A leucine just past a cluster of acidic residues is the most distinctive feature of this site on the target, a ComEA family DNA-binding protein from Chloroflexota.

Target sequence: MSIHVAGAAERPGVYLLPHGSIVQDALDAAGGPTSSADLDRINLAADLEDGQRVYVPQMTASGTSTGEETHTSEIDPELMININTAGAAELELLPGIGPSLAKEIMDHRSANGLFNTADDLLAVSGIGPAKVEQIRDLITFH

Starting binder, a 66-residue, three-helix minibinder: SRNDELRELIQNRLNRALRKHIRKKISKKTLIKFLKFLRQAAEKLDPEQAEKMKKKIDRIIKYVSQ

Co-folded model of the target and the binder:
Amino acid sequence: MSIHVAGAAERPGVYLLPHGSIVQDALDAAGGPTSSADLDRINLAADLEDGQRVYVPQMTASGTSTGEETHTSEIDPELMININTAGAAELELLPGIGPSLAKEIMDHRSANGLFNTADDLLAVSGIGPAKVEQIRDLITFH
Amino acid sequence: SRNDELRELIQNRLNRALRKHIRKKISKKTLIKFLKFLRQAAEKLDPEQAEKMKKKIDRIIKYVSQ
Repeated sequence: MSIHVAGAAERPGVYLLPHGSIVQDALDAAGGPTSSADLDRINLAADLEDGQRVYVPQMTASGTSTGEETHTSEIDPELMININTAGAAELELLPGIGPSLAKEIMDHRSANGLFNTADDLLAVSGIGPAKVEQIRDLITFH
Repeated sequence: SRNDELRELIQNRLNRALRKHIRKKISKKTLIKFLKFLRQAAEKLDPEQAEKMKKKIDRIIKYVSQ
């Protein structure tokens, strides 16, 4: 399918991409974003349609978010679910956690205080060792 | 609705993970692990939207794994 990449891409133009490609694939085909690209304003995971125009926004002069290279670990807390602050919908994203268990988690932290480790979740009715194992790498406690 | 809320949460986290990987703040291994989590979370959506979201995530996993 044909995709038009415009805006803050290294090589704006028309690119032929496989069916089922996403906005990130189009940006990669165009040489990636320029240093002025505002990646926070683009839906990189959006599906592409044949003939679609992908516009890559530029950063405004007032919105300086320094994206200078920073060493980071393999796990980023911003990607994880904070068990102590998450709302019911966010908790439901966790495997094996439905609306009922999400409510139980919220009720437990209100009544008994914040969780400090993944094993503290064993105190929640309906959460056993198997569920804790499923979610251990997906949650944080700050 | 709850379905719309969950879909938005998944989409936002997917975009955040991709941006961090492009900026080299997370490894390919970490990205794929997180994508698999979001794929499983997508099962919480209405069936049609769940299938669409899972198919999108599977394409991303395949692309990143090359």

That leucine, the target's L79, lay against the binder's first two helices and the loop between them. No binder here was made or tested, so all structures and binding effects are computed predictions. Each design modified the running best. Substituted residues belong to the binder, and the residues they contact belong to the target.

## Design 1: L9E and Y63L

L9 in helix 1 rested on the target's A89 and E90, while Y63 in helix 3 touched D25 and hydrogen-bonded to D28. Predicted affinity was about the same, and neither substitution was kept. E9 retained its packing and reached L93, perhaps offsetting the like charge of nearby E90. L63 touched only D25.

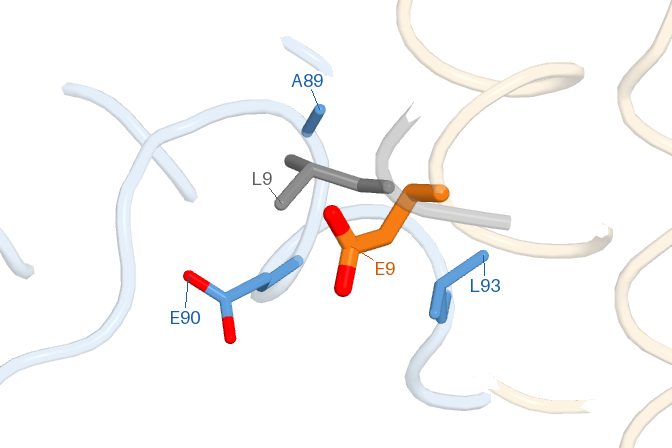
L9E beside A89, E90 and L93, with the old side chain gray, the new one orange and target residues blue. Each close-up shows one of several predicted models, with close polar atoms joined by dashes; the discussion ignores those that don't recur across predictions.

## Design 2: R19K and F37Y

R19 in helix 1 lay against L39 and L44 and formed a salt bridge with D40. F37 in helix 2 nestled among I81, L93, P95 and L138. The pair gave lower predicted affinity. K19 traded the salt bridge for backbone hydrogen bonds, and Y37 lost I81, possibly because a hydroxyl suits that nonpolar patch poorly.

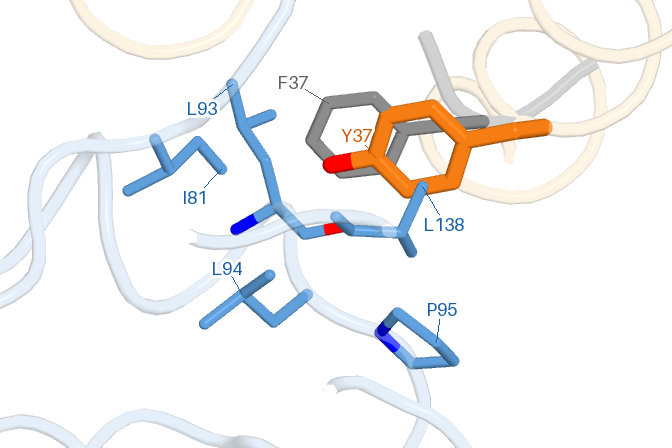
F37Y among target residues I81, L93, P95 and L138.

## Design 3: I22L and Y63K

The binder's I22, in helix 1, contacted Q24, L39 and L44, and Y63 sat by D25 and D28. Predicted affinity was higher, making this the running best. L22 kept the same partners, while K63 formed a salt bridge with D25. A positive charge beside two aspartates plausibly helped, though it was not tried alone.

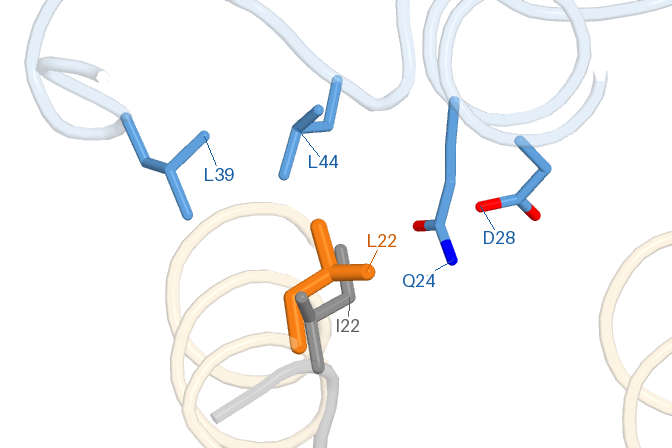
I22L near target residues Q24, L39 and L44.

## Design 4: E5L and K44H

E5 in helix 1 touched A89, and K44 in helix 2 hydrogen-bonded to the backbone of E92, L94 and I97. This design had lower predicted affinity. L5 still touched A89, but H44 bonded only to E92. Histidine probably lacks the reach and charge to satisfy that cluster of carbonyls.

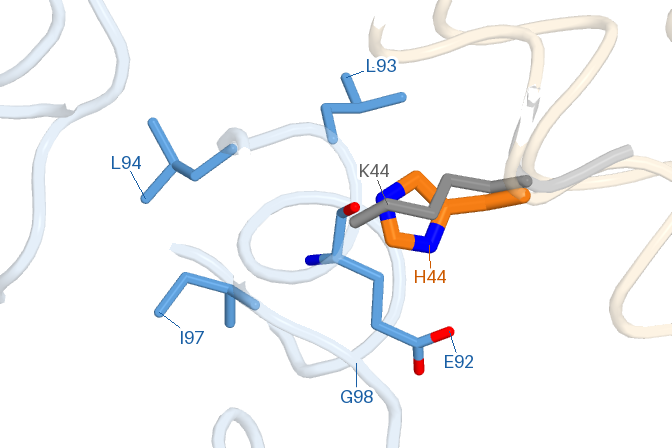
K44H beside target residues E92, L94 and I97.

## Design 5: N15M and R19K

N15 in helix 1 hydrogen-bonded to N43 and the backbone of L44 and A45. R19 paired with D40 and bonded to the backbone of L39 and I42. Predicted affinity came out lower. M15 merely touched N43, and K19 kept only the salt bridge, so lost hydrogen bonds to this target loop are a likely cause.

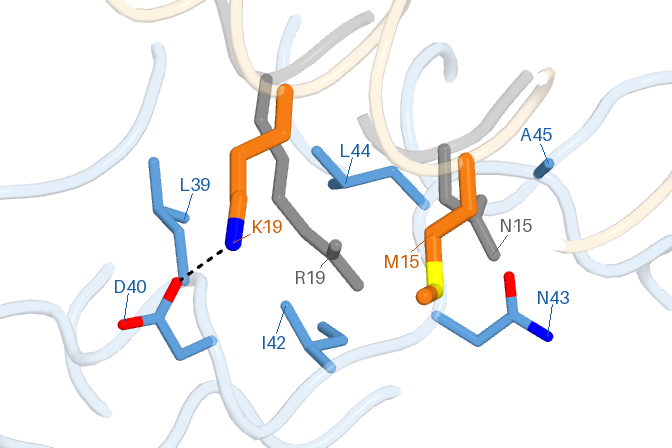
R19K and N15M along the target loop from L39 to A45.

## Design 6: R13K and F34Q

R13 in helix 1 paired with E90 and bonded to the backbone of L79, the leucine that F34 in helix 2 leaned on. With higher predicted affinity, this became the running best. K13 kept the salt bridge and reached L93. Q34 stayed against L79 and took over the backbone bond, so the two may have complemented each other.

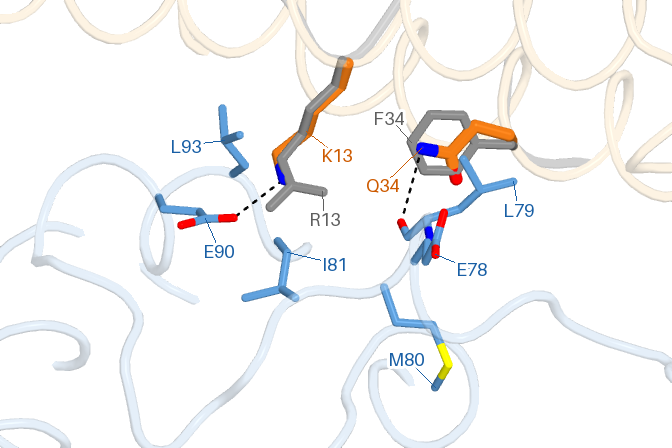
R13K and F34Q around target residues L79, E90 and L93.

## Design 7: E5K and L6F

In helix 1, E5 grazed A89 and L6 covered A89 and L93. There was little change in predicted affinity, and the running best stood. K5 settled on A89 and F6 extended to E92, while the binder's K44 lost its bond to L94. Gains and losses may have balanced.

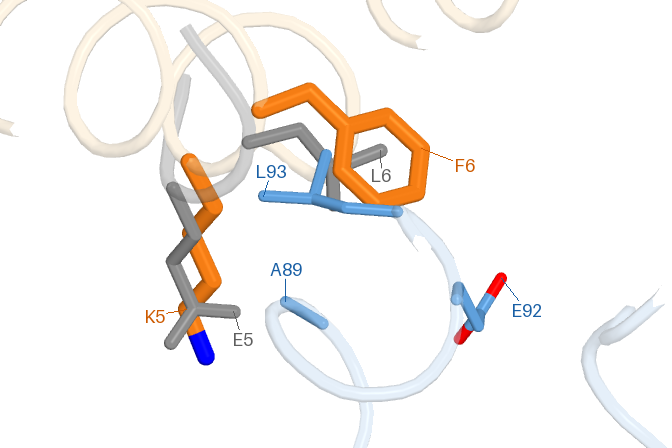
L6F and E5K facing target residues A89, E92 and L93.

## Design 8: L18I

L18 in helix 1 sat on the target's L44 and A45. Predicted affinity held steady, so leucine stayed. I18 kept both partners and added Q24, suggesting that either aliphatic shape fits here.

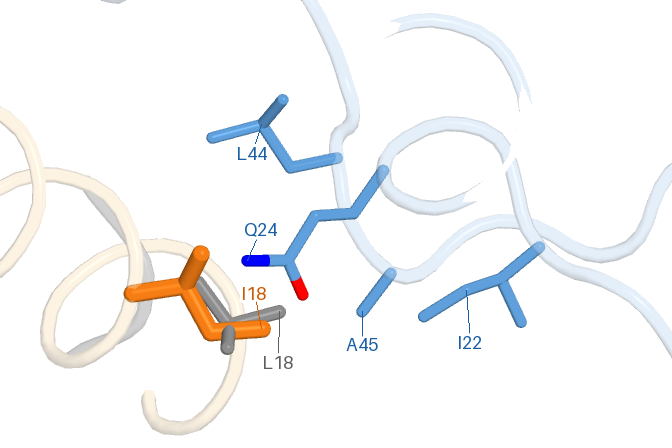
L18I beside target residues Q24, L44 and A45.

## Design 9: K44I and K52N

K44 bonded to the backbone of E92, L94 and I97, whereas K52 in helix 3 only brushed D47. The result was lower predicted affinity. I44 touched E92, but its side chain cannot donate hydrogen bonds, and N52 had no stable partner. As in design 4, losing the lysine's backbone bonds probably mattered.

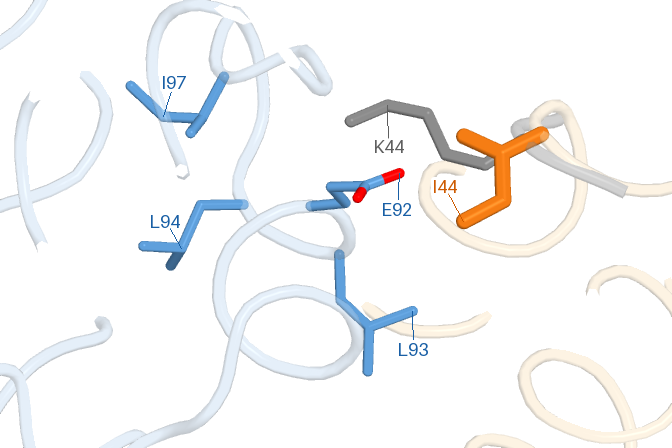
K44I near target residues E92, L94 and I97.

## Design 10: A17F and K25Q

A17 in helix 1 made marginal contact with L79, as did K25, in the following loop, with D76. Together the substitutions left predicted affinity lower. F17 pressed on L79 and Q25 skimmed T70. The binder's R16 and Q34 both lost interactions with L79, so the ring may have crowded its neighbours.

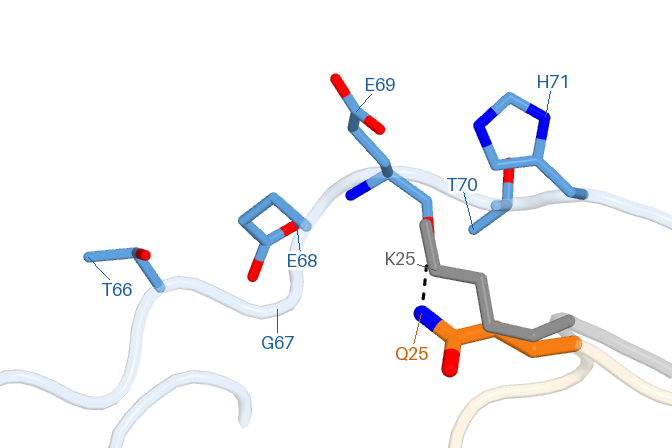
K25Q beside the target stretch from T66 to H71.

## Design 11: I60Q

I60 in helix 3 lay against the target's I22. Predicted affinity was higher with this substitution alone, and it joined the running best. Q60 preserved that contact and added a hydrogen bond to D25. Glutamine probably suits this boundary between nonpolar and acidic surface because it can engage both.

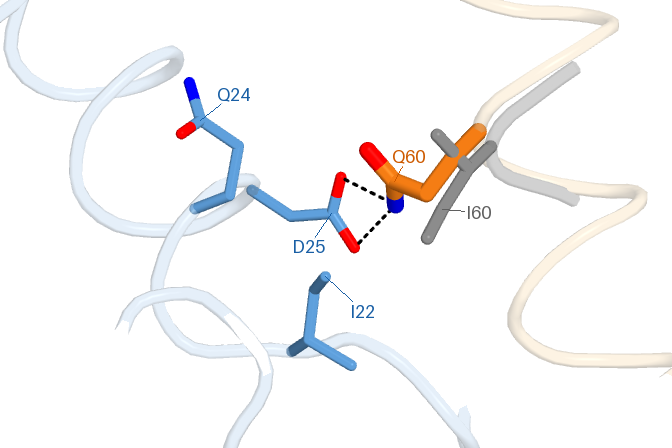
I60Q next to target residues I22, Q24 and D25.

## Design 12: K20M and K63Y

K20 in helix 1 touched L79 and formed salt bridges with D76 and E78, while K63 bridged to D25 and D28. Predicted affinity was far lower. M20 lay on I75 and L79, and Y63 hydrogen-bonded to D28. Removing positive charge from two acidic patches at once is the likely explanation.

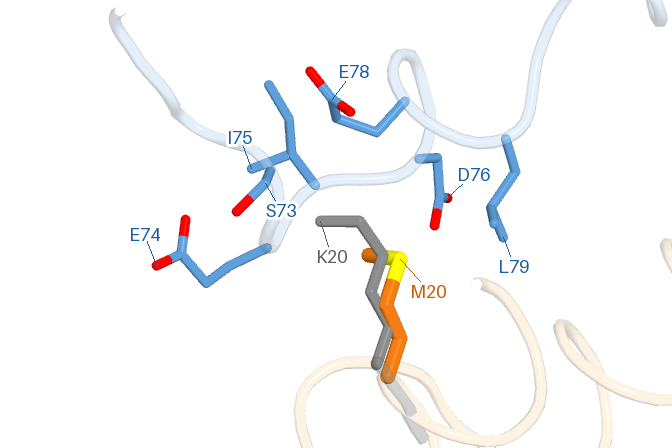
K20M among target residues I75, D76, E78 and L79.

## Design 13: L22A and K24G

L22 rested on P33 and L39, and the loop residue K24 lightly touched T70, H71 and T72. Lower predicted affinity followed. A22 scarcely reached L39, and G24 only grazed H71. Alanine probably left nonpolar surface uncovered, and glycine may have loosened the loop.

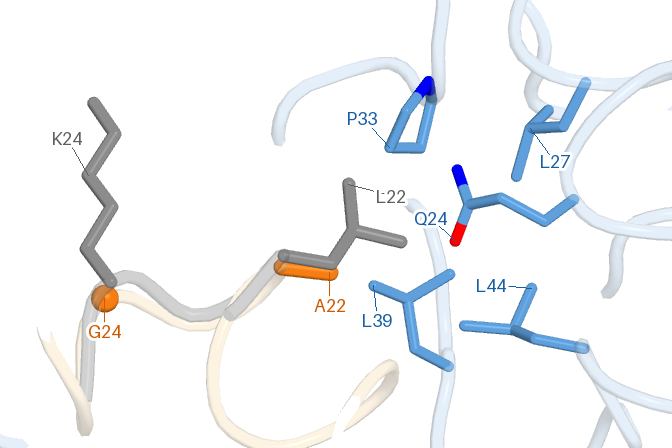
L22A and K24G, with target residues Q24, P33 and L39.

## Design 14: L9N and I26T

L9 covered A89 and E90, and I26 in the loop lay on D76 and L79. This pair had much lower predicted affinity. N9 barely met its partners, T26 had no lasting contact, and the binder's T30 lost its backbone bonds to S73 and E74. Since position 9 had tolerated glutamate, lost packing seems a likelier cause than polarity itself.

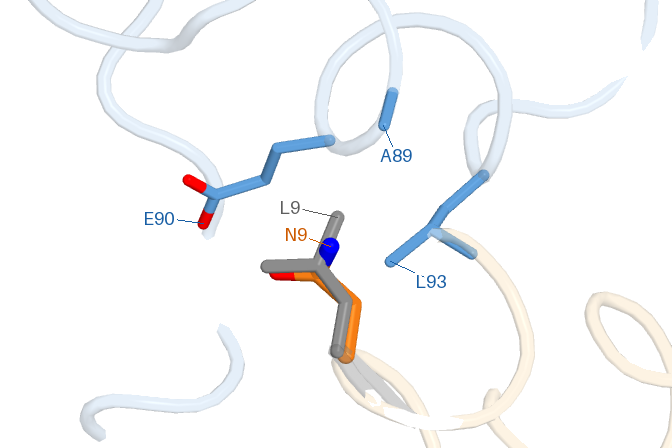
L9N facing target residues A89, E90 and L93.

## Design 15: R16L and T30A

R16 in helix 1 touched L79, and T30 in helix 2 bonded to the backbone of S73 and E74. Predicted affinity proved higher, and both were carried forward. L16 lay across E78 and L79, and A30 touched E74. The binder's S27 gained a backbone-to-backbone bond with S73, so the smaller alanine may have let the two loops meet.

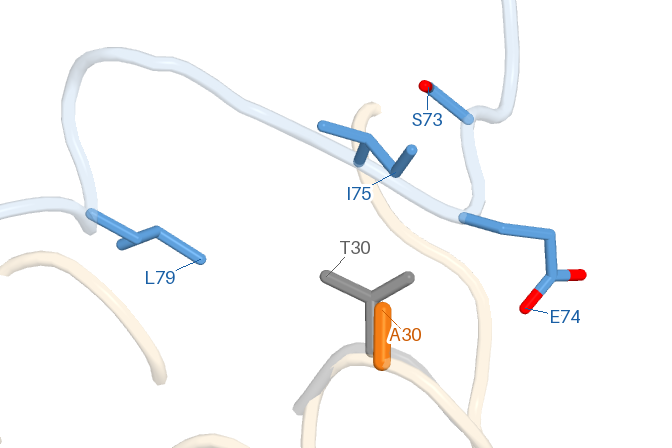
T30A beside target residues S73, E74 and L79.

## Design 16: Q11N and K13R

Q11 in helix 1 hydrogen-bonded to the backbone of A45, and K13 touched L93 and paired with E90. Predicted affinity was essentially unchanged, and neither was adopted. The shorter N11 lost its bond, while R13 kept the salt bridge and bonded to the backbone of L79 and M80, possibly compensating.

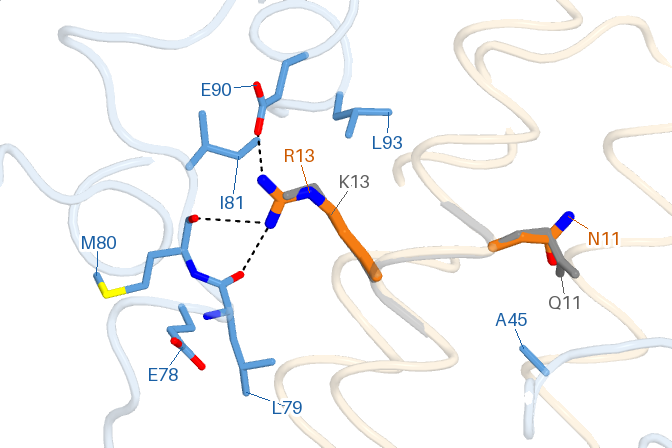
K13R and Q11N, with target residues A45, L79, M80 and E90.

## Design 17: R2Y and E5W

At the start of helix 1, R2 touched A89 and formed a salt bridge with E92, and E5 brushed A89. Predicted affinity ended up far lower. Y2 had only faint contacts, and W5 lay on A89 and E90. The binder's L6, L9 and I10 all lost packing, suggesting that the bulky rings displaced the helix.

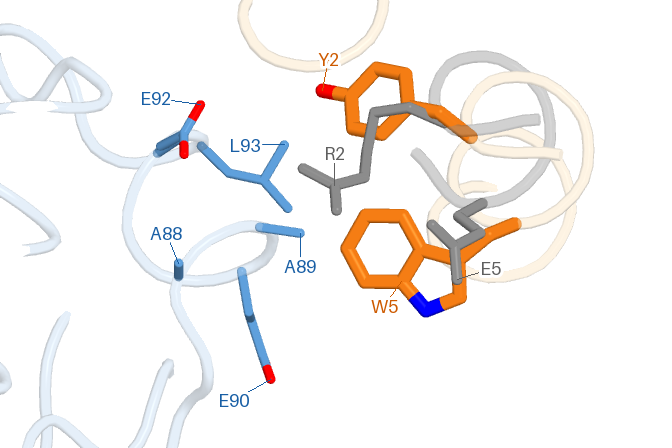
R2Y and E5W near target residues A89, E90, E92 and L93.

## Design 18: L22I and Q34R

L22 contacted P33 and L39, while Q34 touched L79 and bonded to its backbone. The combination had lower predicted affinity. The binder's I22 added Q24 and L44, and R34 kept both interactions with L79, so these contacts do not explain the loss.

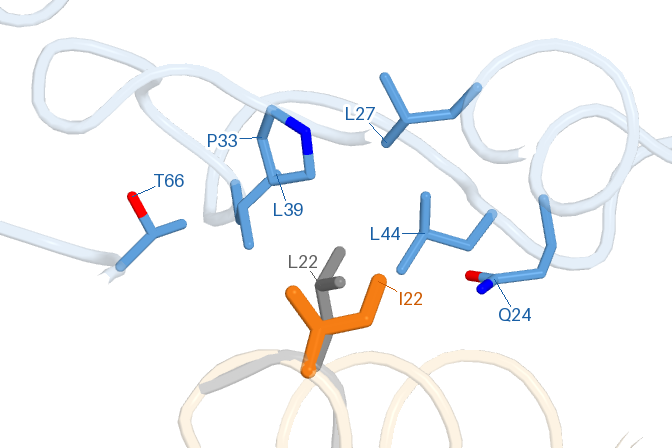
L22I among target residues Q24, P33, L39 and L44.

## Design 19: L18Y

L18 still sat on L44 and A45. With tyrosine there, predicted affinity was far lower. Y18 kept those partners and reached the target's I22 and Q24, so lost contacts were not the evident problem. Given that isoleucine was tolerated, the large, polar-tipped ring probably fitted this spot poorly.

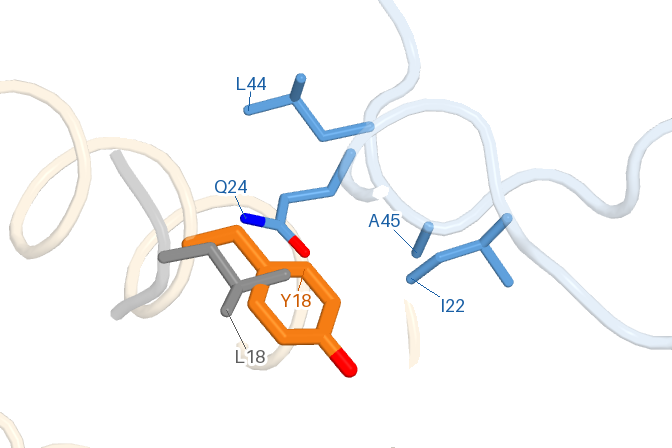
L18Y beside target residues I22, Q24, L44 and A45.

## What this target wants

Design 15 was the overall best, with far higher predicted affinity than the start and a confidently modelled interface. It carried R13K, R16L, I22L, T30A, F34Q, I60Q and Y63K.

Final sequence: SRNDELRELIQNKLNLALRKHLRKKISKKALIKQLKFLRQAAEKLDPEQAEKMKKKIDRQIKKVSQ

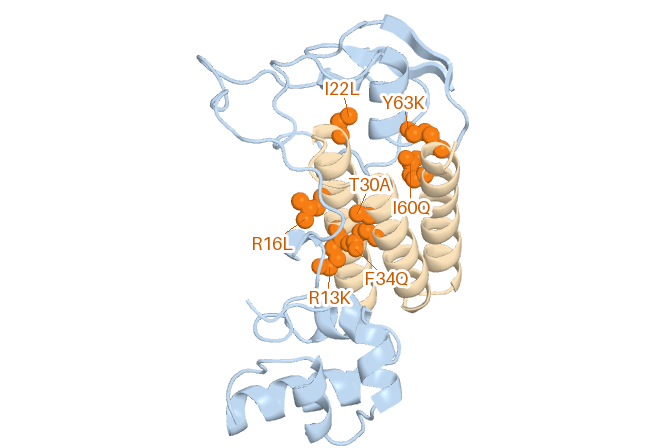
The final complex, with the target pale blue, the binder pale orange and side chains that differ from the start as orange spheres.

The predictions favor positive charges facing the target's acids: binder R2 at E92, lysine or arginine 13 at E90, R19 at D40, K20 at D76 and E78, and K63 at D25 and D28. They also favor hydrogen-bond donors, with K44 reaching the backbone of E92, L94 and I97, N15 that of L44, and Q34 that of L79. Q60, bonding to D25, was the only gain isolated to one substitution.

Nonpolar packing carried the rest of the modelled interface: binder L16 and I26 on L79, leucine or isoleucine 18 on L44 and A45, L22 on P33 and L39, and L6, L9, I10 and F37 around L93, with a small A30 beside E74. The predictions argue most directly against tyrosine at binder position 18. On the evidence of paired substitutions, they also discourage bulky rings at 2, 5 and 17, smaller side chains at 22 and 26, and replacing R19, K20, K44 or K63.